User: The target is a bacterial DUF6922 domain-containing protein.

Target sequence: MEFNKNLFWDVQVETLDLEKHARFIIERVVSRGNRQDWQLLKRVYGKERIRDEAVRIRSLDKKTVSFLSVYLGLEKAEFRCCS

Starting nanobody, numbered sequentially like the target: EVQLVESGGGLVQAGGSLRLSCAASGFTFSINVMTWYRQAPGKEREWVAAILSGGSTNYADSVKGRFTISRDNSKNTVYLQMNSLKPEDTAVYYCNVIMIDSSGRLVEYWGQGTQVTVSS

In silico complex, binder last:
Amino acid sequence: MEFNKNLFWDVQVETLDLEKHARFIIERVVSRGNRQDWQLLKRVYGKERIRDEAVRIRSLDKKTVSFLSVYLGLEKAEFRCCS
Amino acid sequence: EVQLVESGGGLVQAGGSLRLSCAASGFTFSINVMTWYRQAPGKEREWVAAILSGGSTNYADSVKGRFTISRDNSKNTVYLQMNSLKPEDTAVYYCNVIMIDSSGRLVEYWGQGTQVTVSS
Repeated sequence: MEFNKNLFWDVQVETLDLEKHARFIIERVVSRGNRQDWQLLKRVYGKERIRDEAVRIRSLDKKTVSFLSVYLGLEKAEFRCCS
Repeated sequence: EVQLVESGGGLVQAGGSLRLSCAASGFTFSINVMTWYRQAPGKEREWVAAILSGGSTNYADSVKGRFTISRDNSKNTVYLQMNSLKPEDTAVYYCNVIMIDSSGRLVEYWGQGTQVTVSS
């Protein structure tokens, strides 16, 4: 049974814009989302856009960086959070 | 309740054109991505084109230059203009929305699909 989690509890959801706030949305989903959120995120942005935004995220935990590194085919040093 | 209703499918000769429509209801059209998918018999559902609420578009390589996705926010409707159709474009075409709902979750809805058949 999956629980409905609010990924954006700290903002007014109606102010979010999928294009303008892509990096913020991507960060929240990869850090806090479940597998379904991740599958939907990939369909919203695509691999290329996720790569472009993810490398510019300032702070990601080790597990998230490892996951993204494998998914994107990038070295950990290519991420801003880790260089 | 979110509903997506596709229309505009049919039988067309190769080289012809069709315009699909997806009428949406039950959500604010402003915070979402609308996507067309297609599924040919015996194949997995394939991503075709997407349009974000801000107007940015993206296309699968197989349809670039032939298909155009557009939206009319005043009518809550997304369109897929399909030109230079090929027999391999034959499929059921599905409208899809991914949105952030009022509880801050990513959610997804599908339409029933509309059949497109391209004869050679």

Every structure and effect here is predicted, and none comes from a binding measurement.

The first candidate is S56E+I98V. Binder Ser56 hydrogen-bonds to target Glu19, and binder Ile98 rests against target Leu40 and Val44. Does the pair bring stronger binding?

Advisor: No, predicted binding about matches the starting design, which remains the incumbent, or best so far. Glu56 forms a salt bridge with target Arg49 but puts a like charge beside Glu19, effects that may cancel. Val98 keeps both contacts and adds target Leu18.

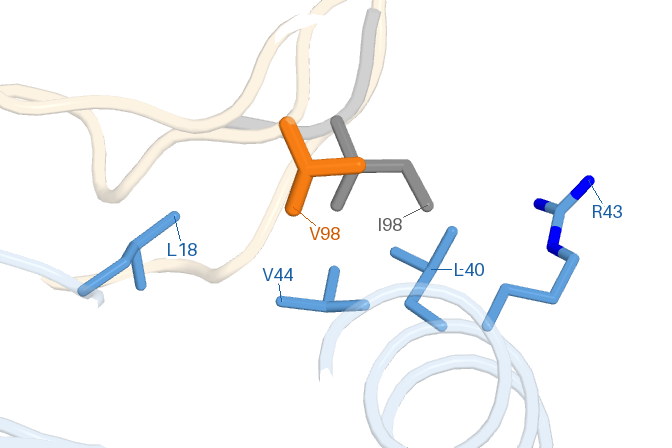
I98V beside target Leu18, Leu40, Arg43 and Val44, with the old side chain gray, the new one orange and target residues blue. Dashes in these pictures mark polar contacts in a single prediction; a bond that most other predictions lack is treated as absent in the text.

User: Binder Leu106, in CDR3, grazes target Val29, Asp37 and Leu40. What would you expect L106W to do to binding?

Advisor: Probably weaken it, so the incumbent stays. No reliable pose emerges, leaving the new contacts unknown. The indole ring may be too bulky for the space beside these helical target residues.

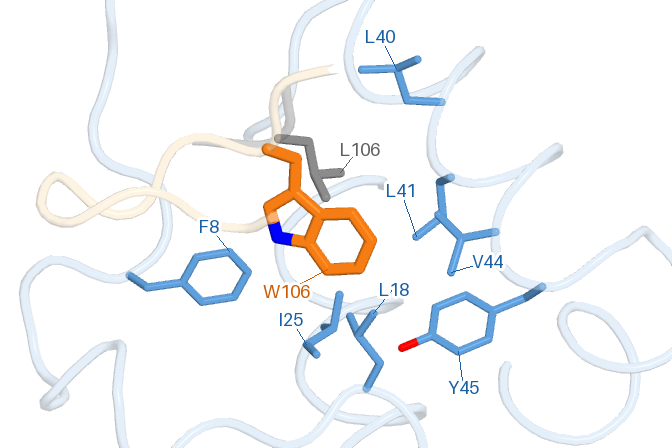
L106W laid onto the incumbent's pose, near target Leu18, Ile25, Leu40 and Val44.

User: In CDR1, binder Ile31 lies against target Glu14, and in CDR3, Ser103 makes a backbone hydrogen bond to target Asn6. Does I31T+S103N disrupt association?

Advisor: No, association is predicted to improve, and this becomes the incumbent. Thr31 only brushes target Leu16 and Leu18, while Asn103 keeps the backbone bond. Elsewhere, binder Ser53 gains a hydrogen bond to target Asp17, and binder Ile100 and Leu106 settle against target Leu16 and Leu40, respectively. The nanobody may sit more snugly, but neither substitution can be credited alone.

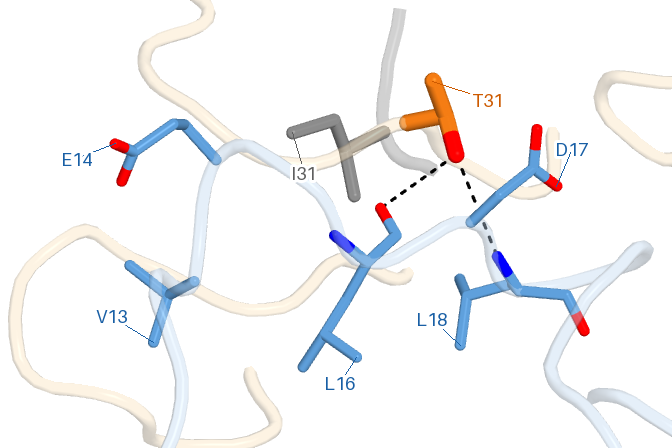
I31T beside target Glu14, Leu16 and Leu18.

User: With binder Leu106 now against target Leu40, is L106S a neutral change?

Advisor: No, it is predicted to be highly detrimental and is dropped. The complex has no dependable pose. Serine is small and polar, so it probably cannot replace leucine's hydrophobic contact.

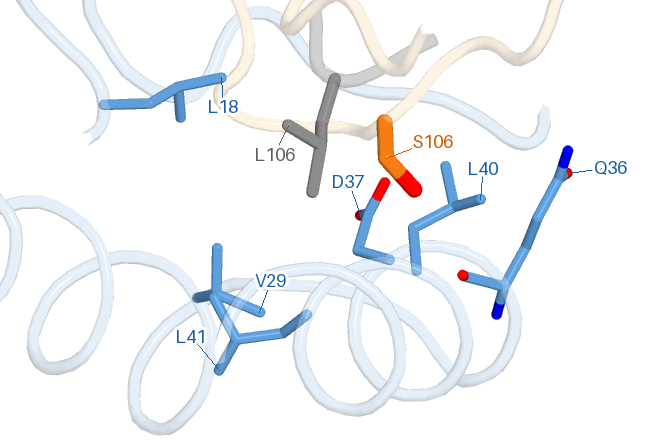
L106S laid onto the incumbent's pose, near target Val29, Asp37 and Leu40.

User: Binder Gly104, in CDR3, shares a main-chain hydrogen bond with target Leu7. Does G104D strengthen binding?

Advisor: No, predicted binding weakens greatly, with no trustworthy pose, so glycine stays. Two backbones approaching this closely may leave no room for a side chain, or the loop may need glycine's flexibility.

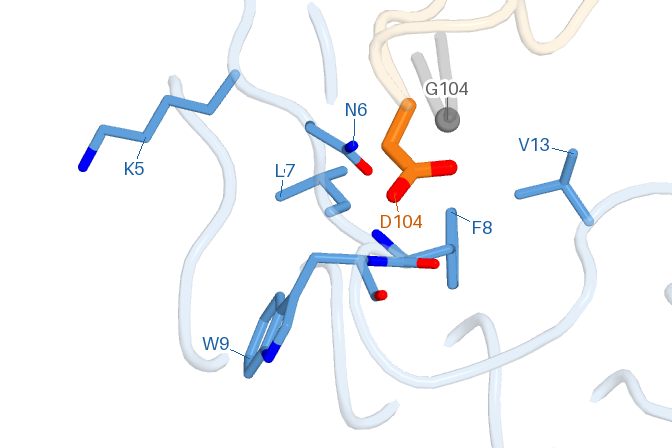
G104D laid onto the incumbent's pose, near target Asn6, Leu7 and Phe8.

User: Binder Thr31 lightly touches target Leu16 and Leu18. What should T31E do to binding?

Advisor: Probably weaken it, so threonine is kept. Glu31 finds no steady partner, although binder Tyr37 gains packing against target Arg43 and binder Asn58 bonds to the backbone of target Tyr45. A carboxylate may be unwelcome beside two leucines and the acidic target Asp17.

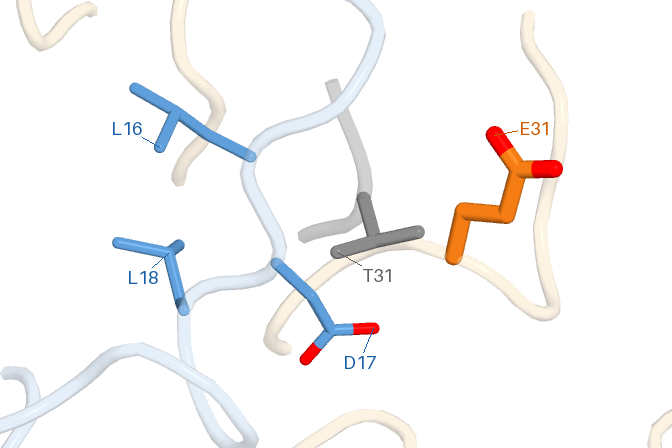
T31E beside target Leu16, Asp17 and Leu18.

User: Binder Glu108, in CDR3, leans on target Leu40 and forms a salt bridge with Arg43. Does E108Q disrupt association?

Advisor: No, the prediction is stronger association, making this the incumbent. Gln108 keeps Leu40 and gives up the salt bridge. Binder framework residues Tyr37 and Trp47 now press against target Arg43, and binder Leu52 reaches target Val44. Binder Ile98 loses target Val44, and binder Leu106 loses target Leu40. Removing the charge may free the arginine to lie against the aromatic rings.

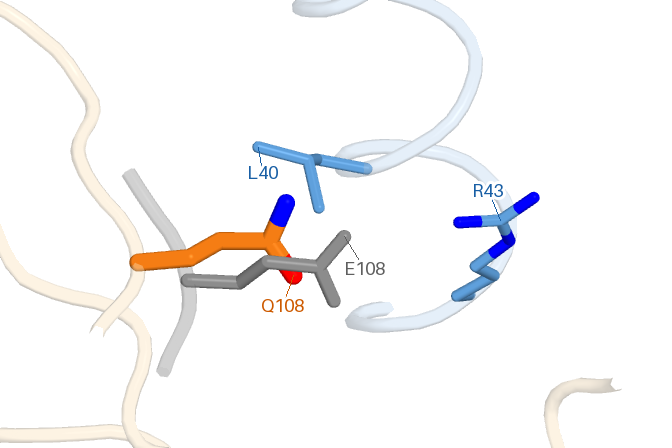
E108Q beside target Leu40 and Arg43.

User: Binder Ala50, in CDR2, skims target Arg43 and Val44, while binder Leu106 now contacts target Leu7 and Asp37. Is A50L+L106V neutral?

Advisor: No, it is predicted to be very harmful, and both are discarded. No convincing pose is found. Leu50 could crowd the target helix, or the shorter Val106 could fall short of its partners; the pair cannot separate these explanations.

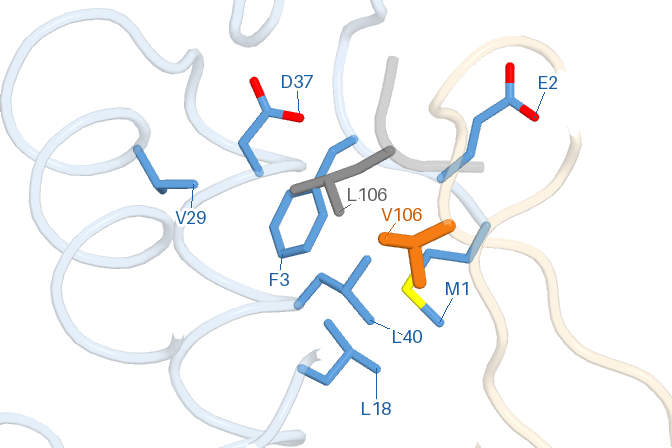
L106V among target Leu18, Val29, Asp37 and Leu40.

User: Binder Leu52, in CDR2, nestles against target Glu19, Val44 and Tyr45. Does L52I bring stronger binding?

Advisor: No, predicted binding weakens, and leucine stays. Ile52 retains only Glu19. Binder Ser53 loses its bond to target Asp17, and binder Gly54 and Gly55 lose their backbone bonds to target Glu19, though binder Gly104 gains one with target Phe8. Branching closer to the backbone probably shifts CDR2 out of place, so shape seems to matter as well as hydrophobicity.

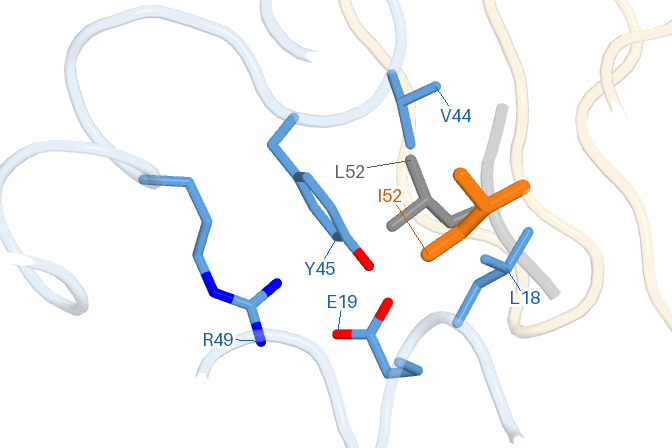
L52I beside target Glu19, Val44 and Tyr45.

User: Binder Arg105, in CDR3, lies along target Asn4 and Lys5. What do you expect from R105F?

Advisor: Probably no real change in binding, so the incumbent stands. Phe105 keeps both contacts and adds target Asn6, while binder Gly104 gains a main-chain bond with target Phe8. The positive charge appears dispensable, perhaps because either large side chain can cover this loop.

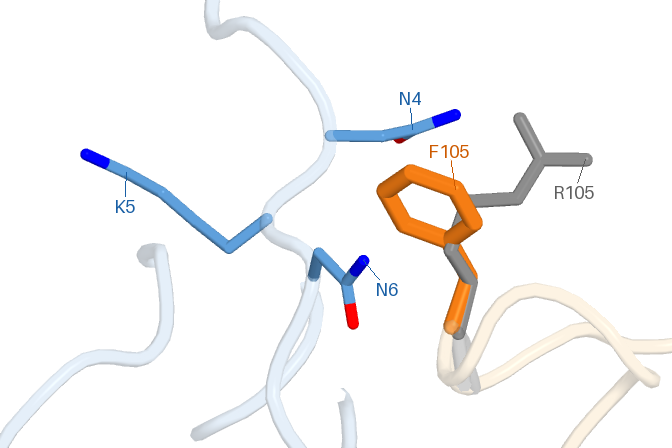
R105F beside target Asn4, Lys5 and Asn6.

User: Binder Ser53 hydrogen-bonds to target Asp17, and binder Arg105 still touches target Asn4 and Lys5. Does S53R+R105A disrupt association?

Advisor: Yes, association is predicted to suffer, and neither is kept. Arg53 makes no salt bridge with Asp17 and merely grazes target Glu19, while Ala105 holds only target Asn4. Binder Gly55 loses its bond to target Glu19, though binder Ile98 regains target Val44. Lost CDR2 bonds, reduced CDR3 packing or both could be responsible.

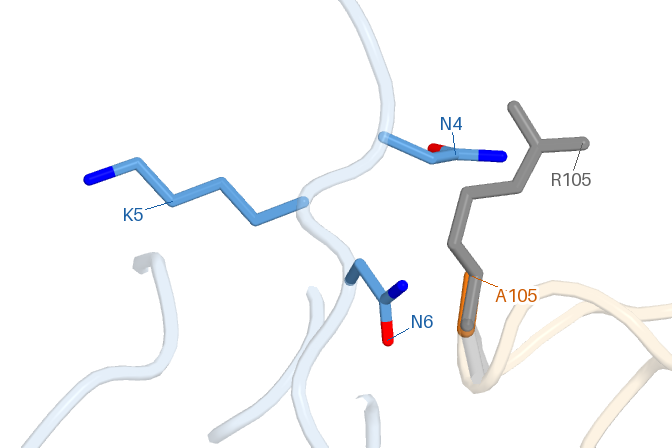
R105A beside target Asn4, Lys5 and Asn6.

User: Binder Ile98, in CDR3, touches target Leu40. Is I98F neutral?

Advisor: No, predicted binding is far weaker, so isoleucine stays. Phe98 contacts target Leu40 and Val44, and binder Leu106 reaches target Phe3, but binder Tyr37 loses both its hydrogen bond and its packing with target Arg43. The larger ring may wedge the framework away from the helix.

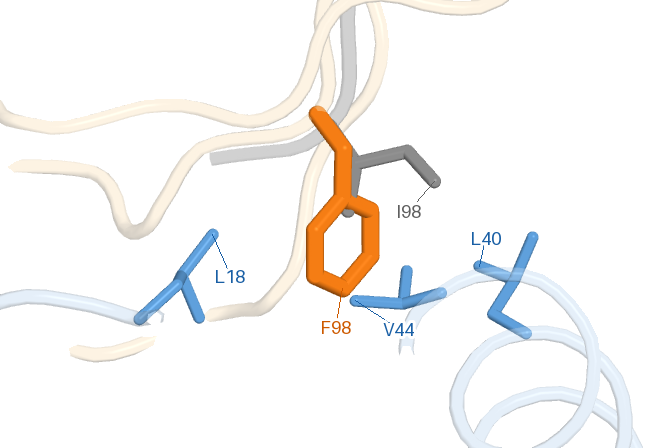
I98F beside target Leu18, Leu40 and Val44.

User: Binder Val33, in CDR1, sits against target Leu18 and Val44. Does V33T strengthen binding?

Advisor: Yes, stronger binding is predicted, and this is the new incumbent. Thr33, similar in shape but carrying a hydroxyl, keeps Val44 and loses Leu18. No new hydrogen bond appears, so the contacts do not explain the gain.

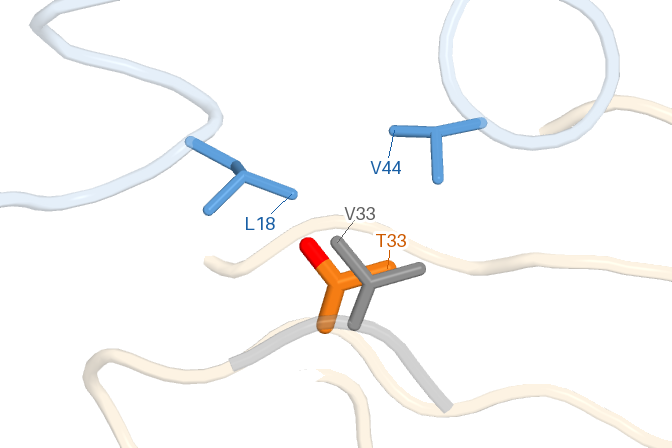
V33T beside target Leu18 and Val44.

User: Binder Ile100, in CDR3, is surrounded by target Phe8, Val13, Leu16 and Leu18. What would I100Q do to binding?

Advisor: Probably weaken it severely, so it is rejected. The complex lacks a credible pose. Those target residues form a hydrophobic patch, where a polar amide would likely shed water without finding hydrogen-bond partners in return.

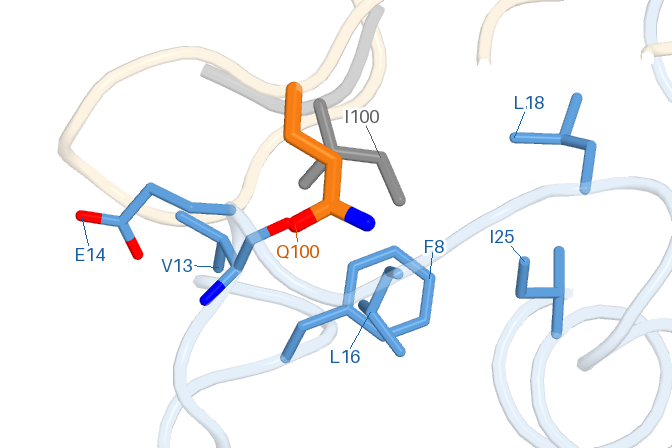
I100Q laid onto the incumbent's pose, near target Phe8, Val13, Leu16 and Leu18.

User: Binder Leu52 contacts target Glu19, Val44 and Tyr45, and binder Gly104 bonds to the backbone of target Leu7. Does L52F+G104D disrupt association?

Advisor: Yes, severely in the prediction, with no reliable pose, so the incumbent holds. G104D was already very damaging alone and could account for this, which leaves the effect of Phe52 unknown.

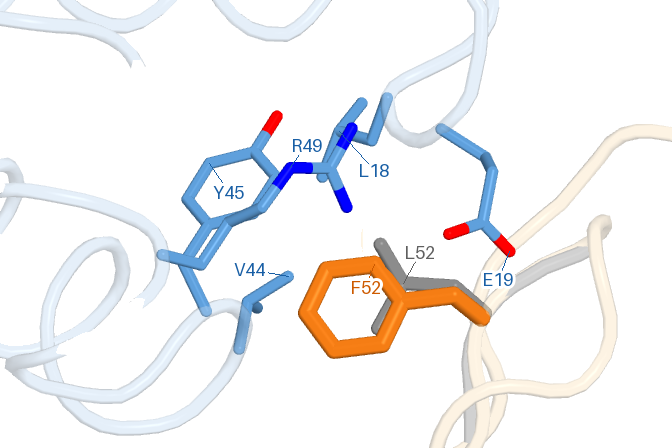
L52F laid onto the incumbent's pose, near target Glu19, Val44 and Tyr45.

User: Binder Gly54, in CDR2, makes a backbone hydrogen bond to target Glu19, and binder Gly104 makes one to target Leu7. Is G54Y+G104L neutral?

Advisor: No, it is predicted to be strongly detrimental, and both glycines stay. Again no pose can be trusted. The result fits the idea that position 104 has no room for a side chain, charged or not, but Tyr54 could also be distorting CDR2.

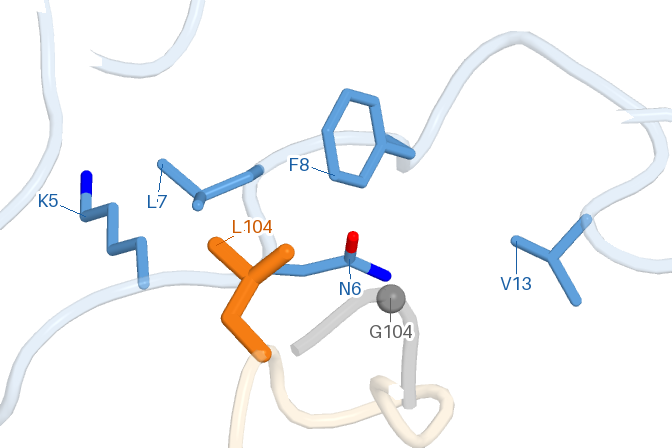
G104L laid onto the incumbent's pose, near target Asn6, Leu7 and Phe8.

User: Binder Ile98 still rests on target Leu40. Does I98L bring stronger binding?

Advisor: No, predicted binding roughly matches the incumbent, which is retained. Leu98 keeps Leu40 and adds target Leu18, and binder Ser56 gains a backbone bond to target Glu19. Together with the valine and phenylalanine candidates, this suggests room for a modest aliphatic side chain but not an aromatic ring.

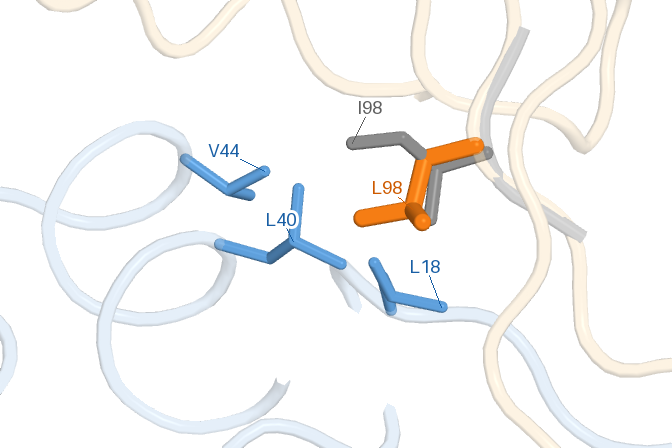
I98L beside target Leu18, Leu40 and Val44.

User: Which design is best overall, and what does this target want from a binder?

Advisor: The best carries I31T+V33T+S103N+E108Q. It is predicted to bind far better than the starting nanobody, with moderate confidence in the modelled interface.

Final sequence: EVQLVESGGGLVQAGGSLRLSCAASGFTFSTNTMTWYRQAPGKEREWVAAILSGGSTNYADSVKGRFTISRDNSKNTVYLQMNSLKPEDTAVYYCNVIMIDSNGRLVQYWGQGTQVTVSS

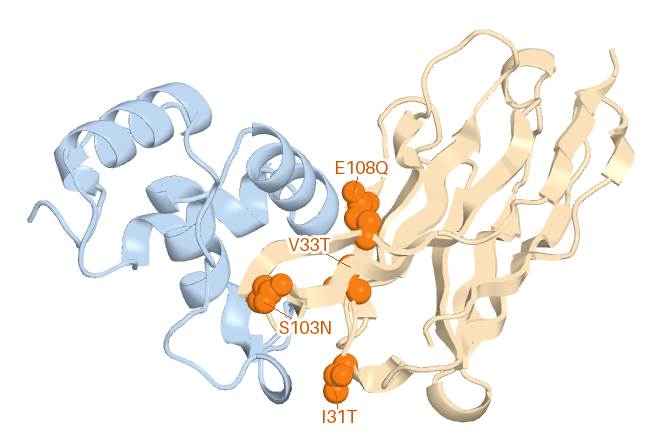
The final complex, with the target pale blue, the binder pale orange and the side chains that differ from the start as orange spheres.

In CDR3, the predictions favor hydrophobic side chains of the right size: Ile100 against target Phe8, Val13, Leu16 and Leu18, isoleucine or leucine at 98 against target Leu40, and Leu106 against target Leu7 and Asp37. Binder Gly104 pairs with the backbone of target Leu7, while position 105 accepts arginine or phenylalanine.

In CDR2, they favor Leu52 against target Glu19, Val44 and Tyr45, followed by the small residues at 53 to 56 that hydrogen-bond to target Asp17 and Glu19. Target Arg43 seems best met by the binder's Tyr37 and Trp47, with neutral glutamine at 108. Threonine is preferred at binder position 33, while Thr31 and Asn103 are supported only as a pair.

On the binder, the predictions argue against replacing Gly104, placing polar residues at 100 or 106, putting large aromatic rings at 98 or 106, swapping Leu52 for isoleucine, and adding a negative charge at 31.